Scientist: The target is a glutaredoxin family protein from a Chloroflexota bacterium: MIRVRLMARPDCGLCDEALGALRRLSRRTSLDIERVDVTRDPDLLGRYLVRVPVLVVGGAELDAAGIDDAAIGRWLDEVAG

The starting binder is an antibody Fv: VH: DVQLQESGPSLVKPSQTLSLTCSVTGDSITSDIWSWIRKFPGNRLEYMGYVSSSGKTYYNPSLKSRISITRDTSKNQYYLDLNSVTTEDTATYYCANFLLEYWGQGTLVTVSA VL: DIVLTQSPATLSVTPGNSVSLSCRASQSILDLLHWYQQKSHESPRLLIKYASTRASGIPSRFRGRGRGTRFRLSINSVETEDFGMYFCQQLYGLPFTFGGGTKLEIK

Here is the predicted structure of the unmutated complex.
């Protein structure tokens, strides 16, 4: 089980695409997906607002705007190992 | 439905502290970041600062050390204090959430001798 | 501070005609720009989020577009309730800043 947080904001098409990619990947990799609204926390806002969507697993981050399912999947395999 | 309502005095003398309250209903103030904005005569809007649910604050540098934003979670209220006011602080003051989606109705505060 | 320059300062229009309002940023702000309407004695009303997404309840005659430094608000077939002030506001950096406004008035 890989616990992945998707740092996102409301009204973000690229965030929705990243969530879709994670959901497709969860069909073959055990994922616990949490979408986090960065606009509700000033620390998250300062760190992520201009960067969303960002995937976070433990201490590792991936800027996920416009990257495909395969790239996300390879990253998830790397950070889980 | 989130609703915000400003309250406080409409007249403040120079050198005094302007103190306003924002009452929030329809959501807990711990669920968002809460802002103060003011609109000067002549339609210039200025973002003043925010307070978060954890008590973190941000203040516009243009206000230097004159501004303080605080909250009382038990009353679901947050507050603006602006000290050492001058006539240049005459404005309509608004409370709003962080992303400025929900605004109070505004309260005009006049600074005059 | 990020400066937002709105033009024109005043725009006179006959109801039924269409208008376009401009907002230019002093640096790239991506799509992190909101548009507001403010009528006399009212608080600002959010019209457009993130350059192009209409806020809840906003009629389809309002359309926003732009990214980077150049943004426009279009109002197709202006109605009498549309007259008032329009402001842009950036969310890219603190302090958040506003444009100087465009007054939309009846011709």
């Amino acid at each position: 089980m890989i616990r992945v947080r998707l740092m996102a904001r409301p009204d973000c098409g690229l965030c929705d695409e990243a969530l879709g990619a994670l959901r497709r990947l969860s069909r073959r990799t055990s994922l616990d997906i949490e979408r986090v609204d960065v606009t509700r926390d000033p620390d998250l806002l300062g760190r992520y607002l201009v960067r969303v969507p960002v995937l976070v697993v433990g201490g590792a981050e991936l800027d996920a705007a416009g990257i495909d399912d395969a790239a996300i999947g390879r990253w998830l395999d790397e950070v889980a190992g | 439905d989130v609703q915000l309502q400003e309250s406080g005095p409409s007249l403040v003398k120079p050198s005094q502290t302007l103190s306003l309250t924002c009452s929030v209903t329809g959501d807990s103030i711990t669920s968002d970041i809460w802002s103060w904005i003011r609109k000067f005569p002549g339609n210039r809007l200025e973002y003043m600062g925010y307070v978060s649910s954890s008590g973190k604050t941000y203040y516009n540098p243009s206000l230097k050390s004159r501004i303080s934003i605080t909250r009382d979670t038990s009353k679901n209220q947050y507050y603006l204090d602006l000290n050492s006011v001058t006539t240049e602080d005459t404005a309509t003051y608004y409370c709003a959430n962080f992303l400025l989606e929900y605004w109070g109705q505004g309260t005009l505060v006049t600074v005059s001798a | 501070d990020i400066v937002l320059t709105q033009s024109p300062a005043t725009l006179s229009v006959t109801p039924g005609n269409s208008v376009s309002l401009s907002c230019r940023a002093s640096q790239s702000i991506l799509d992190l720009l909101h548009w507001y309407q403010q009528k006399s004695h009212e608080s600002p009303r959010l019209l457009i989020k993130y350059a192009s997404t209409r806020a809840s309840g906003i009629p389809s005659r309002f359309r926003g577009r732009g990214r980077g430094t150049r943004f426009r608000l279009s109002i197709n077939s202006v109605e009498t309730e549309d007259f008032g002030m329009y402001f842009c506001q950036q969310l890219y950096g603190l302090p958040f800043t506003f444009g100087g406004g465009t007054k939309l008035e009846i011709k």

Where do they meet?

Colleague: The site comprises Thr39, Arg40, Pro42, Asp43, Leu45, Leu49 and Val50 in helices, and Arg9, Pro10, Asp11 and Asp41 in loops. Target residues have no prefix, while H: and L: mark the binder's heavy and light chains, each numbered sequentially. Broadly, the heavy chain covers Thr39 to Leu45, and the light chain meets Arg9, Asp11 and Val50. Nothing here is measured: the structures are computed, and each binding change is a prediction of how well that variant's interface holds.

Scientist: Taking the starting design as the incumbent, what does H:I33R do in CDR-H1?

Colleague: The predicted effect is negative. H:Ile33 packs against Arg40, Asp41 and Pro42, whereas the arginine variant cannot be placed reliably on the target. A long, positive side chain probably fits this spot poorly, especially beside Arg40.

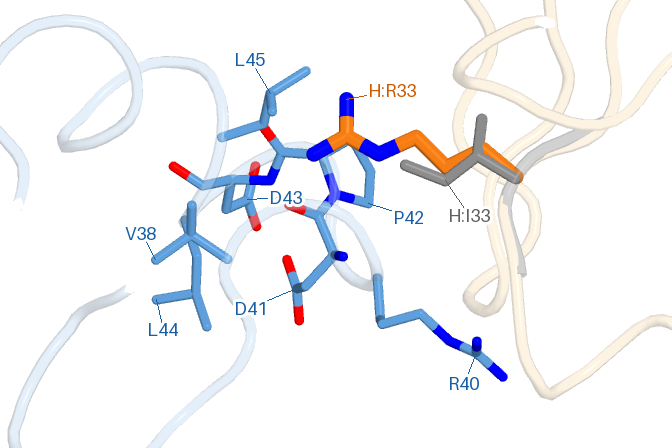
H:I33R, overlaid on the incumbent's pose near target Arg40, Asp41 and Pro42, with the old side chain gray, the new one orange and target residues blue. These views use one predicted model apiece and draw its polar contacts as dashes; a bond that most other predictions lack is treated as absent in the text.

Scientist: How about H:F98L in CDR-H3 together with L:Y50E in CDR-L2?

Colleague: Predicted affinity falls. In the incumbent, H:Phe98 rests on Leu45 and L:Tyr50 lies against Arg9 and Asp11. The variant's binding geometry is uncertain, and with two rings removed at once, this trial cannot say which loss matters.

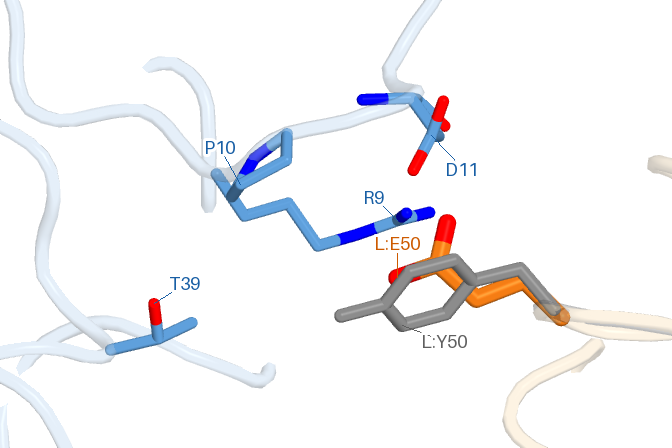
L:Y50E, overlaid on the incumbent's pose beside target Arg9, Pro10 and Asp11.

Scientist: What happens with H:K56Y in CDR-H2?

Colleague: It is expected to be a weaker binder. H:Lys56 forms a salt bridge with Asp43, which neutral tyrosine cannot do. No dependable model of the new complex emerges, but the lost charge pair is a plausible cause.

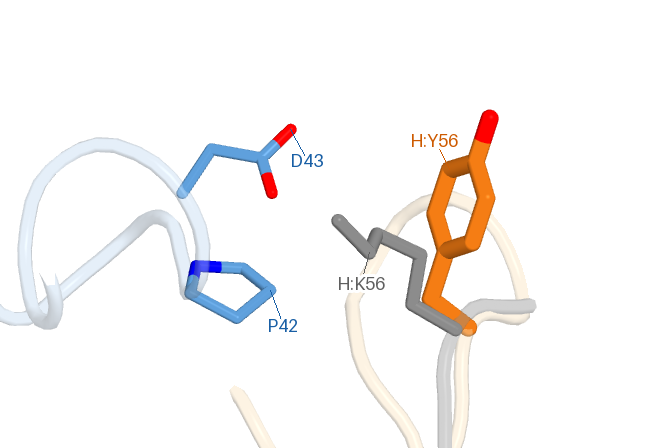
H:K56Y, overlaid on the incumbent's pose beside target Pro42 and Asp43.

Scientist: And L:Y50E on its own?

Colleague: The predicted effect is negative, again with no trustworthy placement. Glutamate might seem a partner for Arg9, but it gives up the ring's packing and brings a negative charge near Asp11. This mutation alone could account for the earlier pair's result, leaving H:F98L an open question.

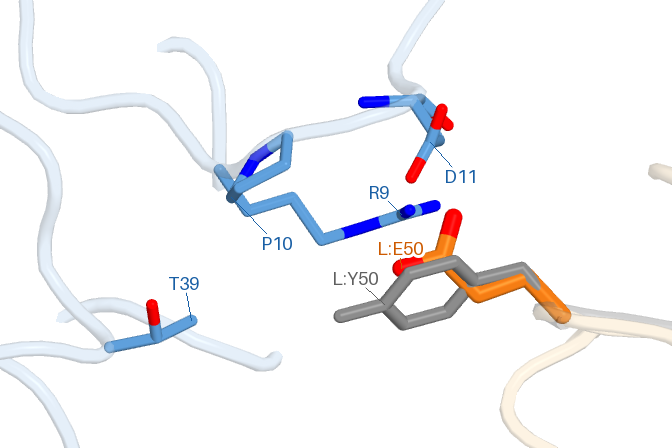
L:Y50E as a single mutation, overlaid on the incumbent's pose near target Arg9 and Asp11.

Scientist: What does H:S31W do in CDR-H1?

Colleague: Predicted affinity falls. H:Ser31 has a backbone-mediated hydrogen bond with Arg40, and the tryptophan variant has no well-defined binding mode. Such a bond may depend on precise loop placement, which a bulky ring could disturb.

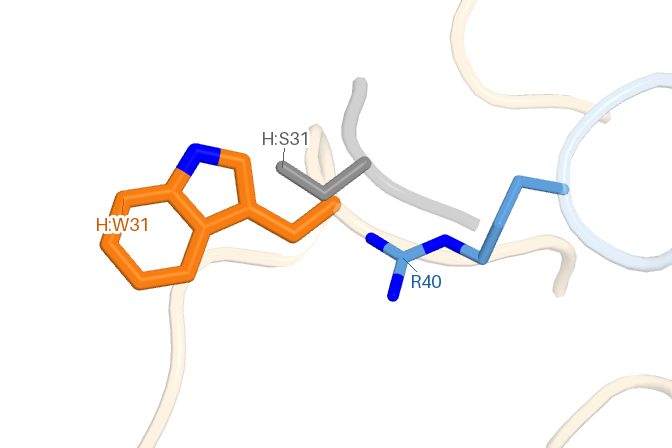
H:S31W beside target Arg40.

Scientist: What about its neighbour, with H:D32A?

Colleague: That variant is expected to be a weaker binder. H:Asp32 only grazes Arg40, and the alanine version cannot be positioned with confidence, so contacts explain little. The aspartate may offer a favorable charge near the arginine or help shape the loop.

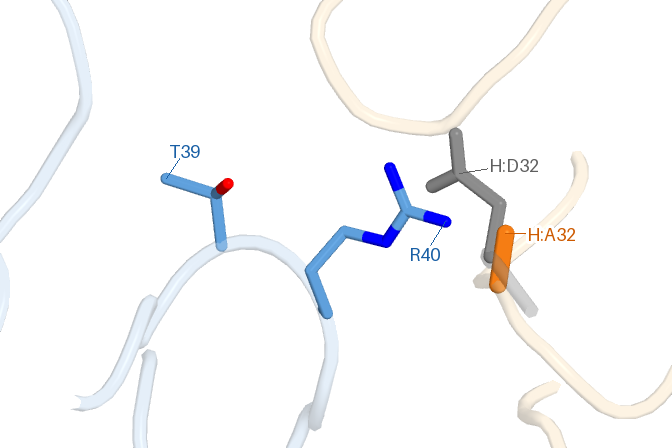
H:D32A, overlaid on the incumbent's pose near target Thr39 and Arg40.

Scientist: How does L:T53Y fare in CDR-L2?

Colleague: Predicted affinity rises, and this becomes the incumbent. L:Thr53 hardly reaches Asp11, while tyrosine packs against it and hydrogen-bonds to the backbone of Gly13. The longer side chain seems to fill unused space beside this loop. Across the interface, H:Asp32 also gains a salt bridge with Arg40, so the benefit may not be wholly local.

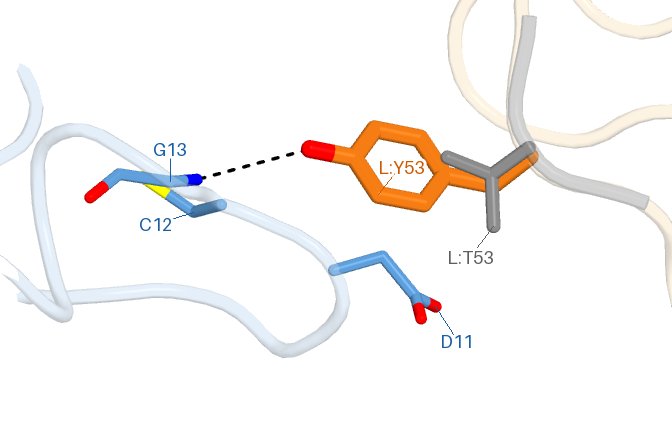
L:T53Y beside target Asp11, Cys12 and Gly13.

Scientist: With L:Tyr53 in place, what does H:F98L do alone?

Colleague: The predicted effect is positive, so the leucine is carried forward. H:Phe98 packs against Leu45, whereas leucine only brushes Leu45 and Thr39. Those lighter contacts don't explain the gain, though a smaller hydrophobic side chain might let the surrounding surfaces settle together. A mutation from a losing pair can thus deserve its own trial, although the background here differs too.

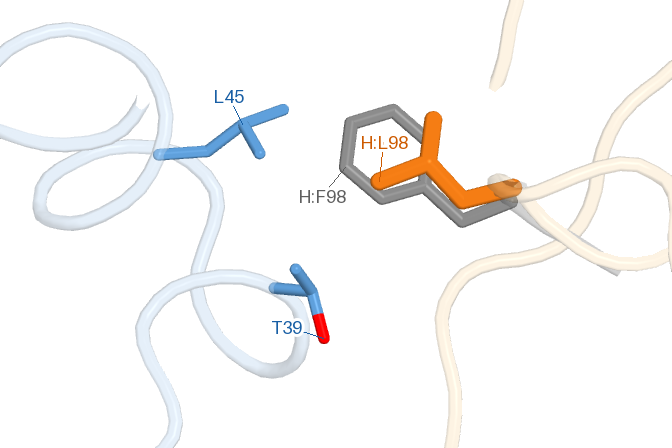
H:F98L beside target Thr39 and Leu45.

Scientist: What about H:Y50F in CDR-H2 combined with L:Y50W?

Colleague: The pair is expected to give a stronger binder, and both mutations join the incumbent. H:Phe50 covers Pro42 as tyrosine did, so the hydroxyl looks dispensable. L:Trp50 keeps the packing against Arg9 and Asp11 and adds a hydrogen bond to the Pro10 backbone, while H:Lys56 gains packing against Asp43. Aromatic faces generally suit proline rings and arginine's flat end, but the credit cannot be divided between these mutations.

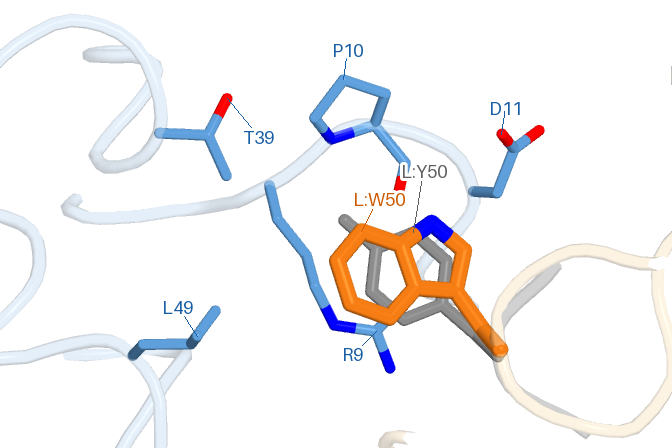
L:Y50W beside target Arg9, Pro10 and Asp11.

Scientist: What comes of H:L99V in CDR-H3 with L:L32I in CDR-L1?

Colleague: Predicted affinity falls sharply, and the incumbent stays. H:Val99 still meets Thr39, as leucine did, and L:Ile32 keeps the Val50 contact while adding Leu49. L:Trp50 now reaches Thr39, and H:Lys56 loses its packing against Asp43. These shifts hardly account for so large a drop. Both new side chains branch close to the backbone, which might spoil the fit, but either could be responsible.

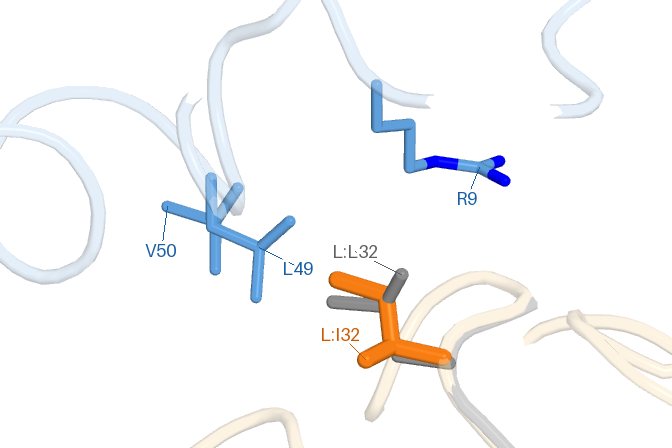
L:L32I beside target Arg9, Leu49 and Val50.

Scientist: And H:S31D together with L:Y53L?

Colleague: The predicted effect is positive, making this the new incumbent. H:Asp31 retains the backbone-mediated bond with Arg40. L:Leu53 packs against Asp11 just as the tyrosine does in the preceding incumbent, where the Gly13 bond is already absent. Meanwhile L:Leu30 loses Val50 and L:Trp50 loses its Pro10 bond, so the contacts don't show why the design improves. Extra negative charge near Arg40 may help, but neither mutation is tested alone.

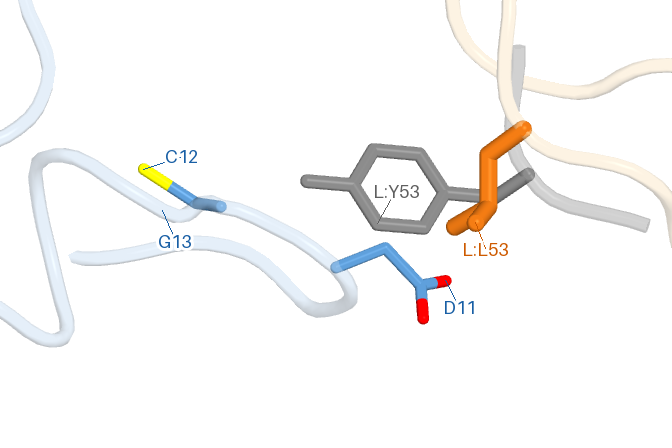
L:Y53L beside target Asp11, Cys12 and Gly13.

Scientist: What does H:I33T do?

Colleague: It is expected to be a much weaker binder. Threonine hydrogen-bonds to the Arg40 backbone and still touches Pro42, but gives up isoleucine's packing against Arg40 and Asp41. L:Leu30 regains Val50, which evidently does not compensate. Taken with the arginine result, this suggests that a snug nonpolar fit matters more here than a polar bond.

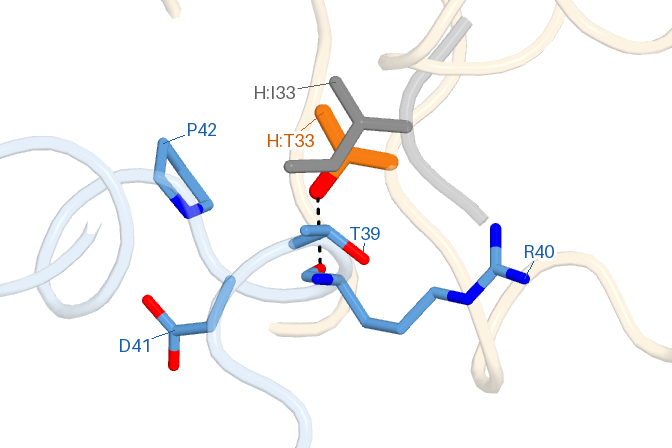
H:I33T beside target Arg40, Asp41 and Pro42.

Scientist: How about L:K49L, in the framework?

Colleague: The predicted effect is strongly negative. L:Lys49 forms a salt bridge with Asp11, while leucine makes no lasting contact with the target. L:Trp50 loses its packing against Asp11 as well. Although it lies outside the CDRs, the lysine appears to anchor this loop and help its neighbour engage.

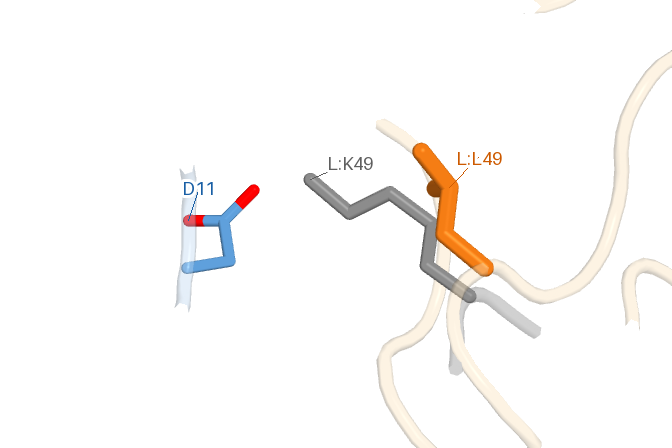
L:K49L beside target Asp11.

Scientist: What happens with L:L32T plus L:L53T?

Colleague: Predicted affinity falls steeply. L:Leu32 packs against Val50, but threonine there has no consistent partner, and position 53 goes from packing against Asp11 to skimming it. H:Leu98 also loses the Thr39 packing it has in the incumbent. New contacts from L:Leu30 to Val50 and from L:Trp50 to Leu49 don't offset this. Both threonines are probably too short, though their shares of the loss are unknown.

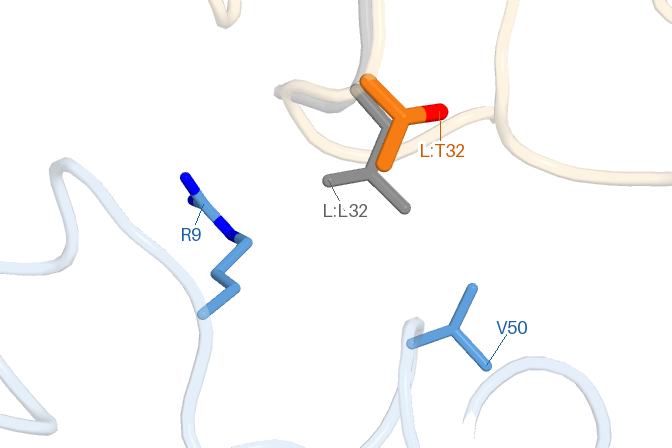
L:L32T beside target Arg9 and Val50.

Scientist: And H:D32E with H:I33F?

Colleague: This variant is expected to be a far weaker binder. In the incumbent, H:Asp32 lightly touches Thr39 and Arg40, and H:Ile33 sits against Arg40, Asp41 and Pro42. With both enlarged, no reliable arrangement of the complex emerges. Crowding is a reasonable guess, but it cannot be pinned on either mutation.

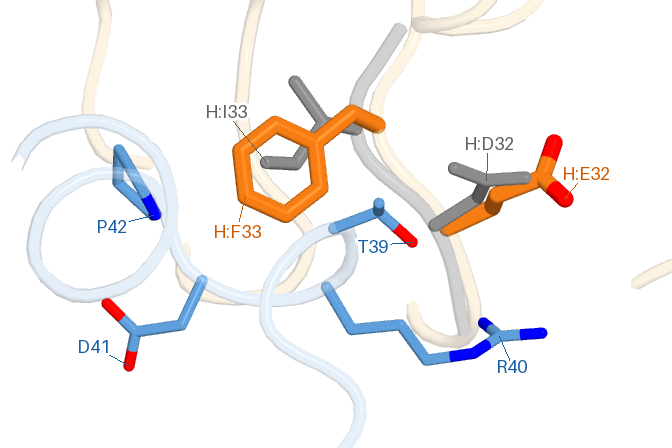
H:D32E and H:I33F beside target Thr39, Arg40, Asp41 and Pro42.

Scientist: Which design comes out best overall?

Colleague: The one carrying H:S31D, H:Y50F, H:F98L, L:Y50W and L:T53L, with that last position reached by way of tyrosine. It is expected to be a much stronger binder than the start, and its interface is modelled with confidence.

Its sequence is: VH: DVQLQESGPSLVKPSQTLSLTCSVTGDSITDDIWSWIRKFPGNRLEYMGFVSSSGKTYYNPSLKSRISITRDTSKNQYYLDLNSVTTEDTATYYCANLLLEYWGQGTLVTVSA VL: DIVLTQSPATLSVTPGNSVSLSCRASQSILDLLHWYQQKSHESPRLLIKWASLRASGIPSRFRGRGRGTRFRLSINSVETEDFGMYFCQQLYGLPFTFGGGTKLEIK

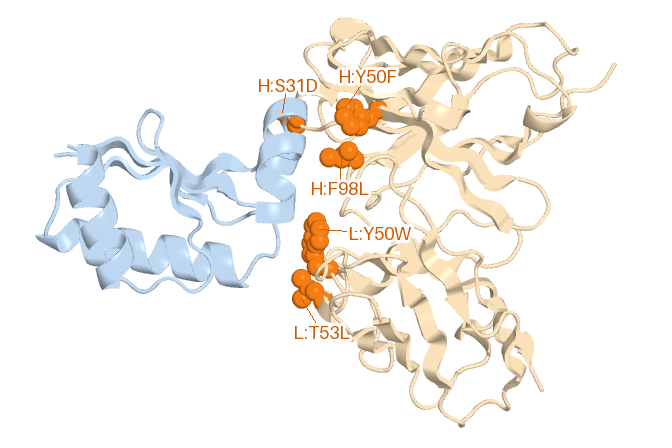
The final complex, with the target pale blue, the binder pale orange and side chains that differ from the start shown as orange spheres.

Scientist: So what does this target want from a binder?

Colleague: The predictions favor lysines opposite two of its aspartates, L:Lys49 at Asp11 and H:Lys56 at Asp43, with L:Asp31 pairing with Arg9, though that pair is never varied. Around Arg9 and Asp11, they favor an aromatic ring at L:50 and a side chain at L:53 long enough to pack, such as leucine or tyrosine.

Along Arg40 to Pro42, the preferred arrangement is isoleucine at H:33, an aromatic ring at H:50 over the proline, aspartate at H:32, and a compact serine or aspartate at H:31. Leucines at H:98, H:99 and L:32 cover Thr39, Leu45 and Val50, helped by L:Tyr92, although the evidence for H:99 and L:32 comes only from paired mutations.

The predictions argue against removing either lysine, putting glutamate at L:50 or tryptophan at H:31, and making H:33 charged or polar. They also caution against judging by contacts alone, since a variant can gain a hydrogen bond and still be expected to bind much more weakly.